# A minibinder for a Topoisomerase 6 subunit A/Spo11 TOPRIM domain protein

The target is a bacterial Topoisomerase 6 subunit A/Spo11 TOPRIM domain-containing protein, and the binder has 67 residues.

Target sequence: MRGWCRLIQNDLKIPLYFFGDLDAYTIQNIYRTLKAGSAASLIRNSEFCAPEVRFLGVLPEDIKKYDLPDYPVREKDVQEGRALKKARDVLQNDPFFKDKKNKGLSNILNWLLKNKRRCEQQAYFSVAPDDPWMPEKIIIDKIKRKEFV

Starting design: MKENFTLHGSAGVRVESSEIERWRVPDPDGRLVLLKLKAKNGGKPMTLILEFYSVEERREFVRRYFQ

In silico complex, binder last:
């Protein structure tokens, strides 16, 4: 559908889940913005956030549970090293991460700060290398078992 | 992608059709739609999962916005 695009106000009142990388950039920028909106937005934050969204993964416990490959983060790494450097300040000073309703995300960011590891969402392919649908099966199972934050 | 839509979580999350790289229905008789979003500005790809109330509602959504 090229050459025409319209903004549709079709408000889907349904459960939402989010799946992305386990790293400091994702938690403190992407997930935070999705749940609470951007402080720099020209539009009210409540219009661009989904406070009830659930985060399926990658979770820290998934690394051991599924024997996922994970990688060290060094502070000299461009994006993730910078994000990790500021994670201590964010945990201490950002009202979002101090709010008890966001404890799940705060615990994840603290885990990242202490362990200095990251895990890509593609790591779930390692669970069954011959099954290209294994990451999708894991996502479905997490929803059924309520393995999210 | 035929139309844009706004996802409800509270005030809505807006997903433009141009932001969706791929979509899937894992189970043709199920209630889930998976949306793989394009990475933006050197950012990271991510997957958004929609859990519809019913299979009929999910089928109507897919028909309306993707077919």
């Amino acid at each position: 559908m090229r050459g025409w695009c319209r903004l549709i106000q079709n408000d889907l009142k349904i459960p939402l889940y989010f799946f992305g990388d386990l790293d400091a950039y994702t938690i403190q920028n992407i997930y935070r913005t999705l749940k609470a909106g951007s402080a720099a937005s020209l539009i009210r934050n409540s219009e661009f956030c989904a406070p009830e969204v659930r985060f399926l993964g990658v979770l820290p416990e998934d690394i051991k549970k599924y024997d996922l490959p994970d990688y060290p983060v060094r502070e000299k790494d461009v994006q993730e090293g910078r994000a990790l450097k500021k994670a201590r300040d964010v945990l201490q000073n950002d009202p979002f991460f101090k709010d008890k309703k966001n404890k799940g995300l705060s615990n994840i960011l603290n885990w990242l700060l202490k362990n200095k590891r990251r895990c890509e969402q593609q790591a779930y392919f390692s669970v069954a290398p011959d099954d290209p649908w294994m990451p999708e099966k894991i996502i479905i199972d997490k929803i059924k078992r309520k393995e999210f934050v | 992608m035929k139309e844009n839509f706004t996802l409800h979580g509270s005030a809505g999350v807006r997903v433009e059709s141009s932001e969706i790289e791929r979509w899937r229905v894992p189970d043709p008789d199920g209630r889930l739609v998976l949306l793989k979003l394009k990475a933006k500005n050197g950012g990271k790809p991510m997957t958004l999962i929609l859990e519809f109330y019913s299979v009929e509602e999910r089928r109507e959504f897919v028909r309306r916005y993707f077919q």

The starting binder lays its fifth strand alongside a target strand, with T47, I49 and E51 making backbone hydrogen bonds to target F19, Y17 and P15. Binder M46 and L48 rest against target F18. Binder K44 forms salt bridges with target D21 and D23, and binder R24 does so with target E136.

All structures here are modelled, and each change's effect is deduced from a computed assessment of the interface, not measured. Each mutant is compared with the template, the best design so far.

## The first two strands and the paired strand edge

Changing S to A at position 10, in the binder's first strand, is computed to be neutral. The serine has no consistent target contact, while the alanine makes a backbone hydrogen bond to target L12 in a shifted pose. That bond brings no evident gain, and the template stays.

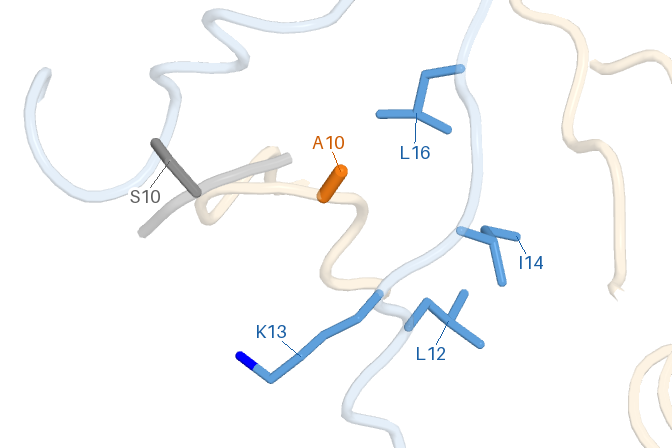
S to A at position 10 near target L12, K13, I14 and L16, with the old binder overlaid on the new pose, the old side chain gray, the new one orange and target residues blue. Only one of the repeated predictions is pictured each time, with dashes for its possible hydrogen bonds; the text counts only contacts that most of the models share.

The next mutant combines R to E at position 14 with E to V at position 51, and is predicted to destabilize the complex strongly. In the second strand, position 14 loses its contact with target L7. V51 still touches target Y17, but the hydrogen bonds to Y17 and the P15 backbone disappear as the binder moves. Either change could be responsible.

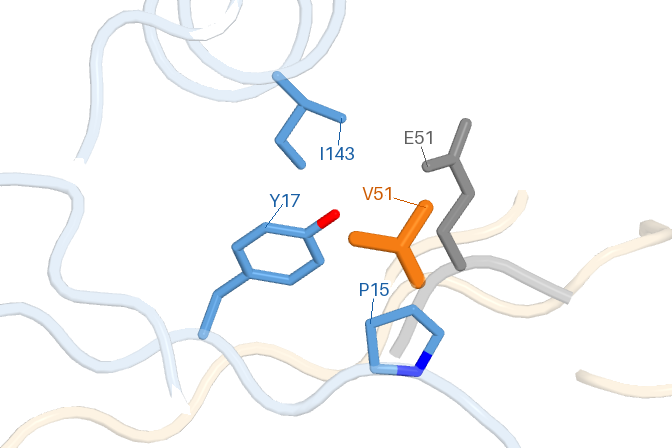
E to V at position 51, with target P15, Y17 and I143.

R to K at position 14 is computed to be favorable, and this mutant becomes the template. The arginine lay against target L7, whereas the lysine keeps the positive charge but has no steady partner. The pose shifts, and the local contacts do not explain the gain.

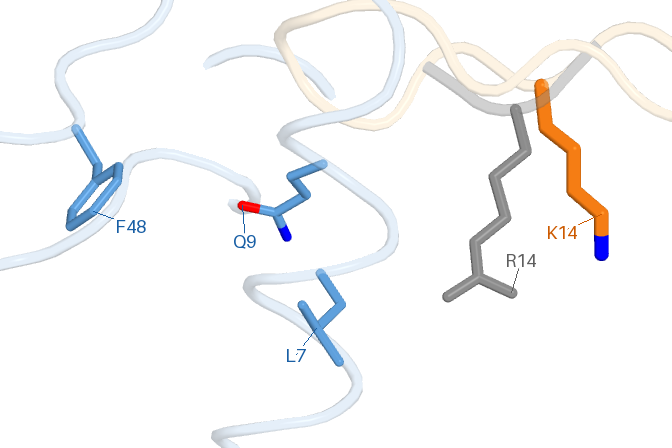
R to K at position 14, with target L7, Q9 and F48.

With E to I at position 51, the prediction is strongly unfavorable. No reliable pose emerges, so the new contacts are unknown. Isoleucine cannot hydrogen-bond through its side chain, which suggests that the glutamate's bond to target Y17 helps hold the paired strands in place.

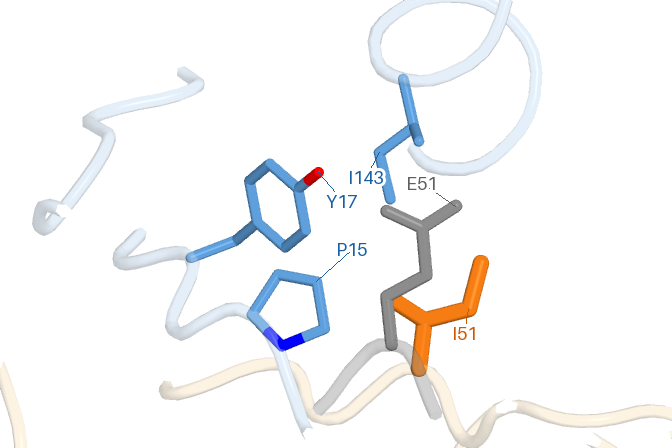
E to I at position 51, with target P15, Y17 and I143.

## The loop after the fifth strand

Together, Y to T at position 53 and F to L at position 61 are predicted to destabilize the complex greatly. Binder Y53 covers target I14 and P15 and hydrogen-bonds to the K13 backbone, while the shorter threonine makes no lasting contact. In the binder's helix, L61 still meets target L12, though the pose moves. Losing the tyrosine is a plausible cause, but neither change is tested alone.

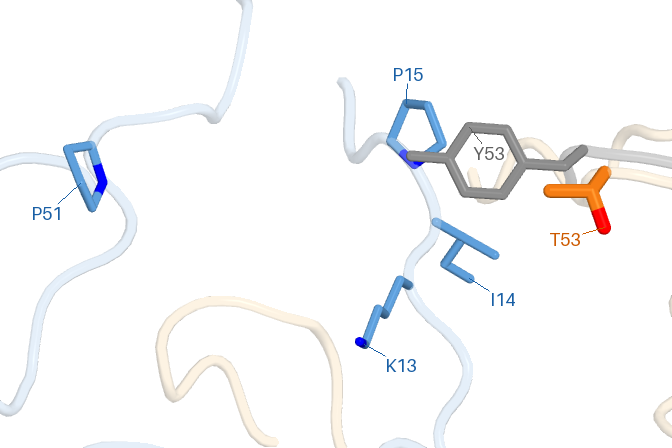
Y to T at position 53, with target K13, I14, P15 and P51.

Changing F to R at position 52 is computed to be highly unfavorable. The template's phenylalanine sits against target L12 and I14, and the mutant cannot be placed with confidence. A charged side chain probably suits this hydrophobic patch poorly.

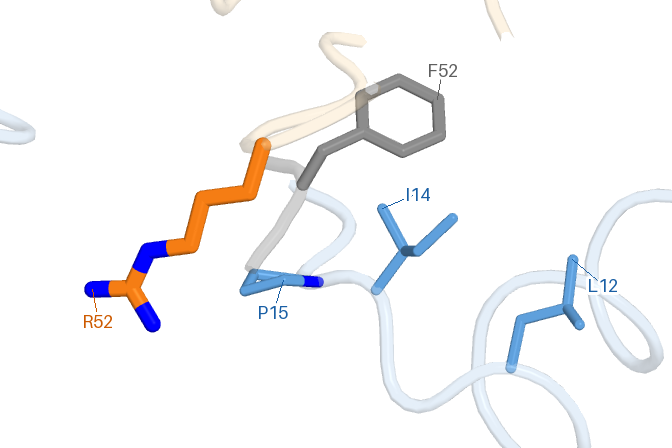
F to R at position 52, with target L12, I14 and P15.

## Around target L16, F18 and W133

G to L at position 9, paired with S to A at position 10, is predicted to stabilize the complex. Binder G9 only grazes target L12 and L16, and leucine supplies a side chain that nestles against both. Position 10 trades a backbone hydrogen bond to target L12 for contact with L16. The alanine was neutral on the starting design, so the leucine may matter more, though it is never tested alone. Both changes join K14 in the template.

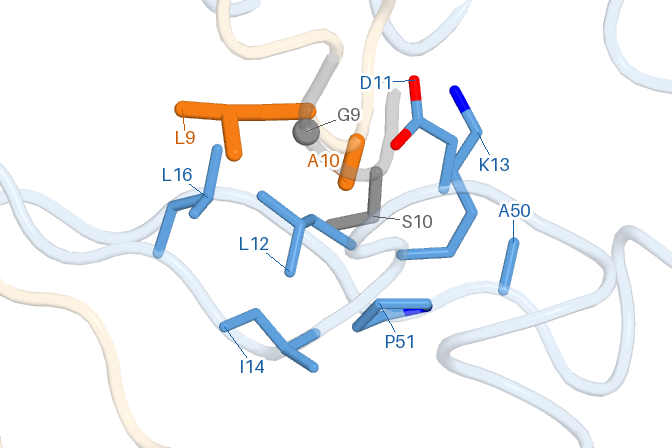
G to L at position 9 and S to A at position 10, with target L12, I14 and L16.

M to L at position 46, in the fifth strand, leaves predicted stability about the same. Leucine keeps the contacts with target F18 and I30 but no longer reaches Y31, which therefore seems dispensable. The template retains methionine.

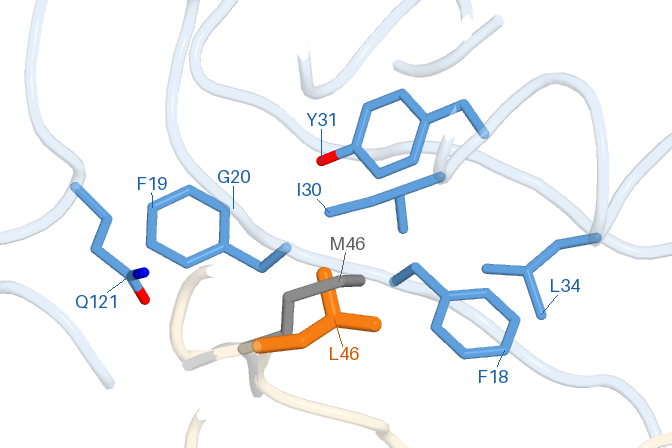
M to L at position 46, with target F18, I30 and Y31.

In the third strand, R to K at position 24 is computed to be neutral and is not carried forward. Like arginine, lysine lies against target W133 and forms a salt bridge with E136, so either long, positive side chain appears to serve. Binder I49 loses touch with target I143 at no clear cost.

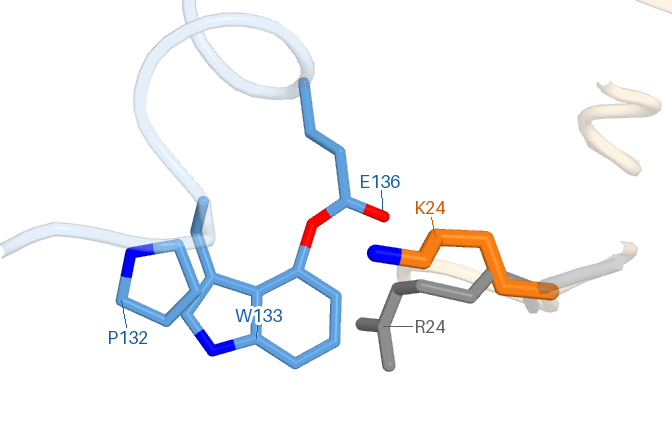
R to K at position 24, with target P132, W133 and E136.

A mutant with R to M at position 24 and L to F at position 48 is predicted to destabilize the complex severely. Methionine touches target W133 and E136 but cannot form the salt bridge. F48 keeps target L16 and F18 and adds L34, yet the binder shifts, separating its L9 from target L12 and its V13 from target L16. The lost charge, the added bulk or both may be the cause.

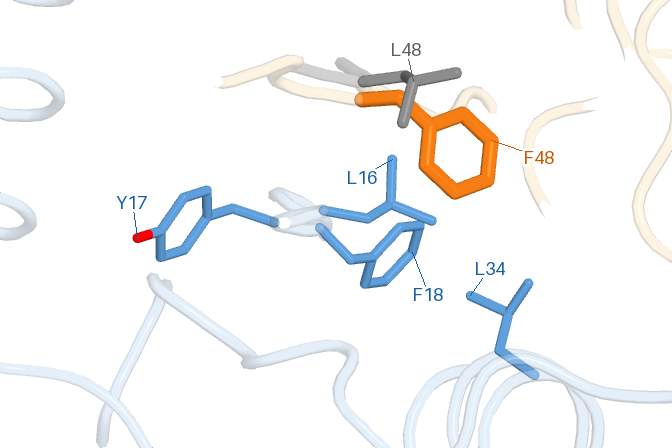
L to F at position 48, with target L16, Y17, F18 and L34.

Combining M to R at position 46 with F to L at position 61 is computed to be very unfavorable. Arginine keeps target F18 but loses I30 and Y31, while L61 stays on target L12. The pose changes, and binder V13 and L48 leave target L16. A charge probably fits this nonpolar site badly, but L61 also appeared in an earlier destabilized mutant and may contribute.

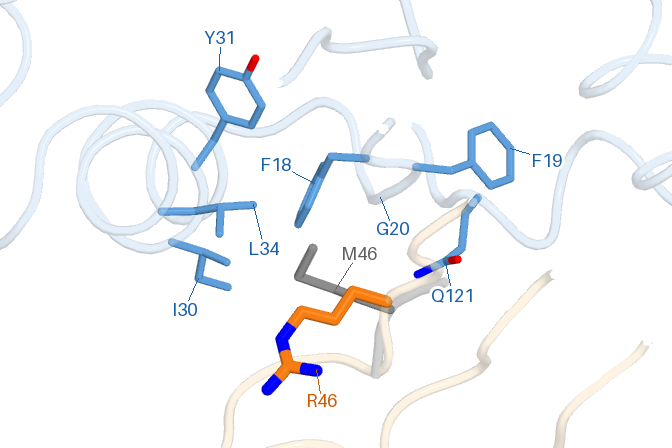
M to R at position 46, with target F18, I30 and Y31.

V to T at position 13, in the second strand, is predicted to destabilize the complex. Valine presses against target L16 and F18, whereas threonine merely brushes target L34. The two are similar in size, so replacing a methyl group with a hydroxyl on a hydrophobic surface is the likely cost.

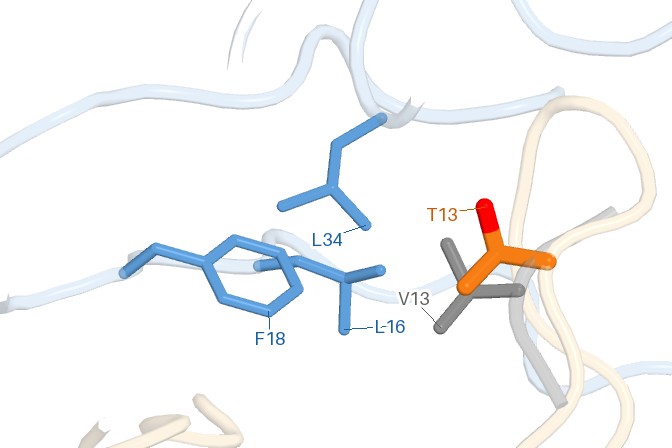
V to T at position 13, with target L16, F18 and L34.

## The first strand, its loop and the fifth strand

A to L at position 10 makes little computed difference, and the template keeps alanine. Leucine retains target L16, extends to P51, E52 and V53, and makes a backbone hydrogen bond to L12. There is room here, but filling it brings no predicted benefit.

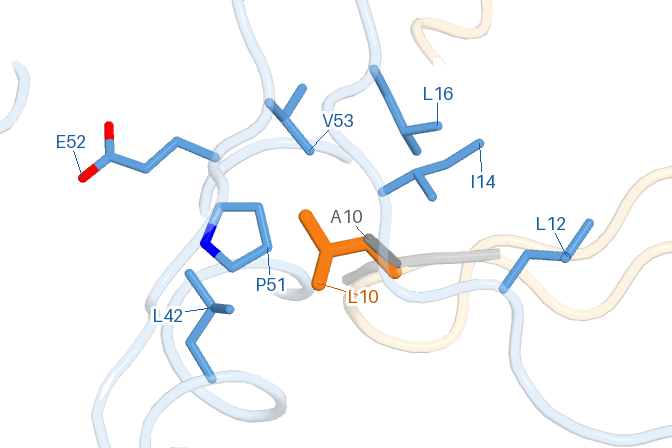
A to L at position 10, with target L12, L16, P51, E52 and V53.

On the present template, E to I at position 51 is computed to be strongly unfavorable. This time a pose emerges, though a shifted one. Isoleucine lies against target Y17 and I143, but the hydrogen bonds to Y17 and the P15 backbone are gone, as is binder R24's salt bridge with target E136. As with valine, nonpolar contact seems a poor substitute for the glutamate's bonding.

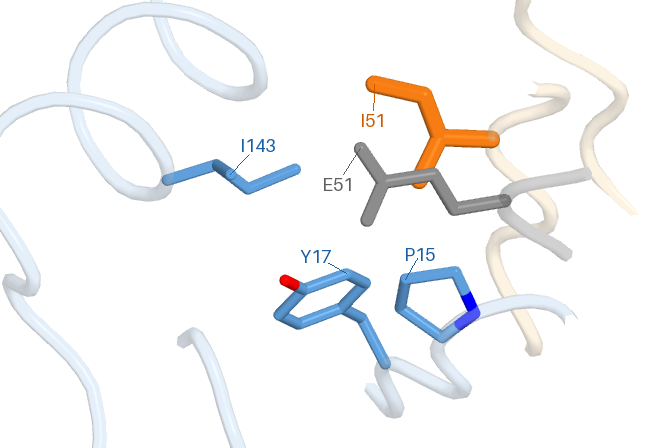
E to I at position 51, with target P15, Y17 and I143.

H to T at position 8 with A to S at position 10 has no clear effect on predicted stability. Position 8 gives up its contact with target D11 for a backbone hydrogen bond to L12. S10 stays on target L16 and hydrogen-bonds to the backbones of L12 and I14. These exchanges may offset one another, and the template stands.

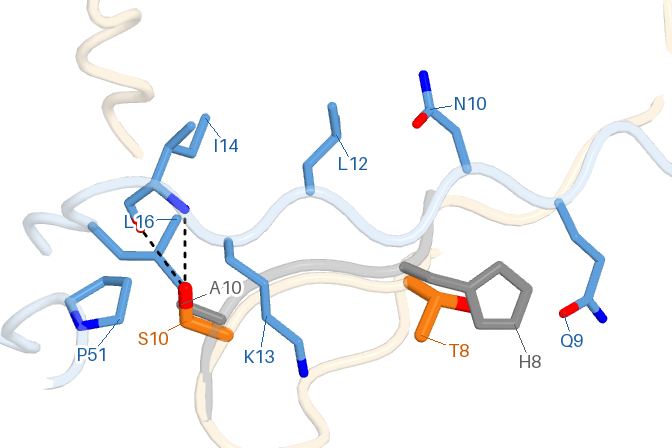
H to T at position 8 and A to S at position 10, with target L12, I14 and L16.

Changing A to S at position 11, in the loop after the first strand, is computed to be neutral and is not kept. Both residues touch target S38, and the serine adds a backbone hydrogen bond to it. This site appears to accept either small side chain.

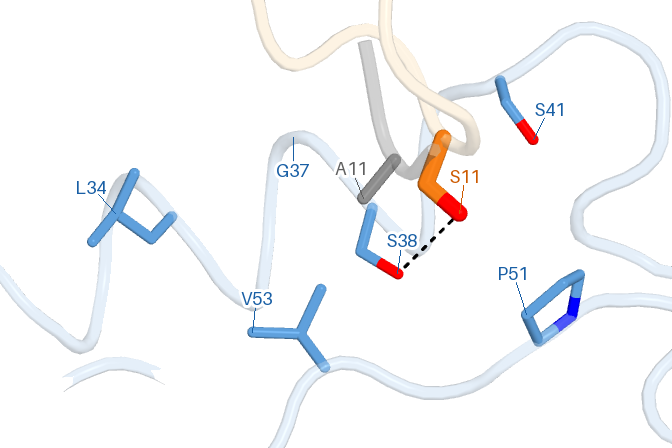
A to S at position 11, with target G37, S38 and S41.

L to F at position 9 together with L to F at position 50 is predicted to destabilize the complex sharply. F9 keeps target L12 and L16, and F50 adds target L16 to its contact with I14. Elsewhere, binder H8 moves from target D11 to Q9, and binder I49 leaves target I143. The rings may crowd the same patch, but their effects cannot be separated.

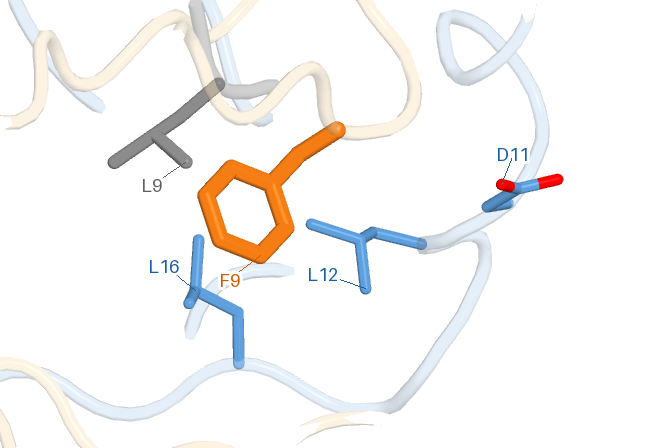
L to F at position 9, with target D11, L12 and L16.

## What the target wants

The best design carries G to L at position 9, S to A at position 10 and R to K at position 14. It is computed to be far more favorable than the start, with a confidently modelled interface.

Final design: MKENFTLHLAAGVKVESSEIERWRVPDPDGRLVLLKLKAKNGGKPMTLILEFYSVEERREFVRRYFQ

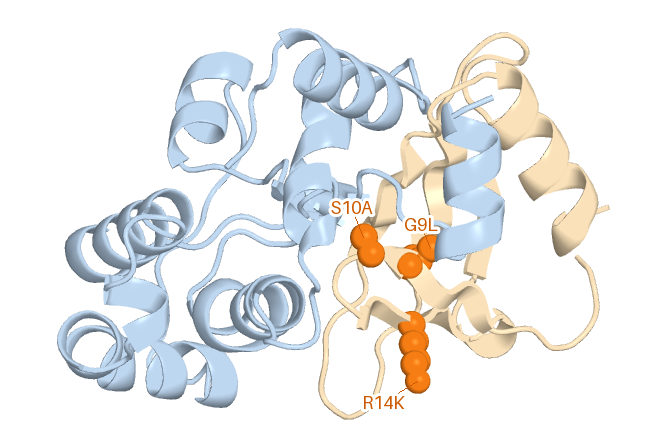
The final complex, with the target pale blue, the binder pale orange and the side chains that differ from the start as orange spheres.

The predictions favor a binder strand paired with the target's through positions 47, 49 and 51, with glutamate at 51 to hydrogen-bond to target Y17. Beside it, they favor nonpolar side chains over target L12, I14, L16 and F18: binder L9, V13, F52 and either M or L at 46. Evidence from paired changes also supports keeping binder Y53, F61 and a positive charge at 24 facing target E136. Lysine is preferred to arginine at 14 for unclear reasons, while positions 10 and 11 tolerate the substitutions tried.

The predictions argue against a branched nonpolar residue at 51 and against polar or charged groups on the hydrophobic patch. Phenylalanine at 9, 48 or 50 is also suspect, though seen only in paired changes. Extra contacts alone do not ensure a predicted gain, especially when the binder shifts and gives up existing ones.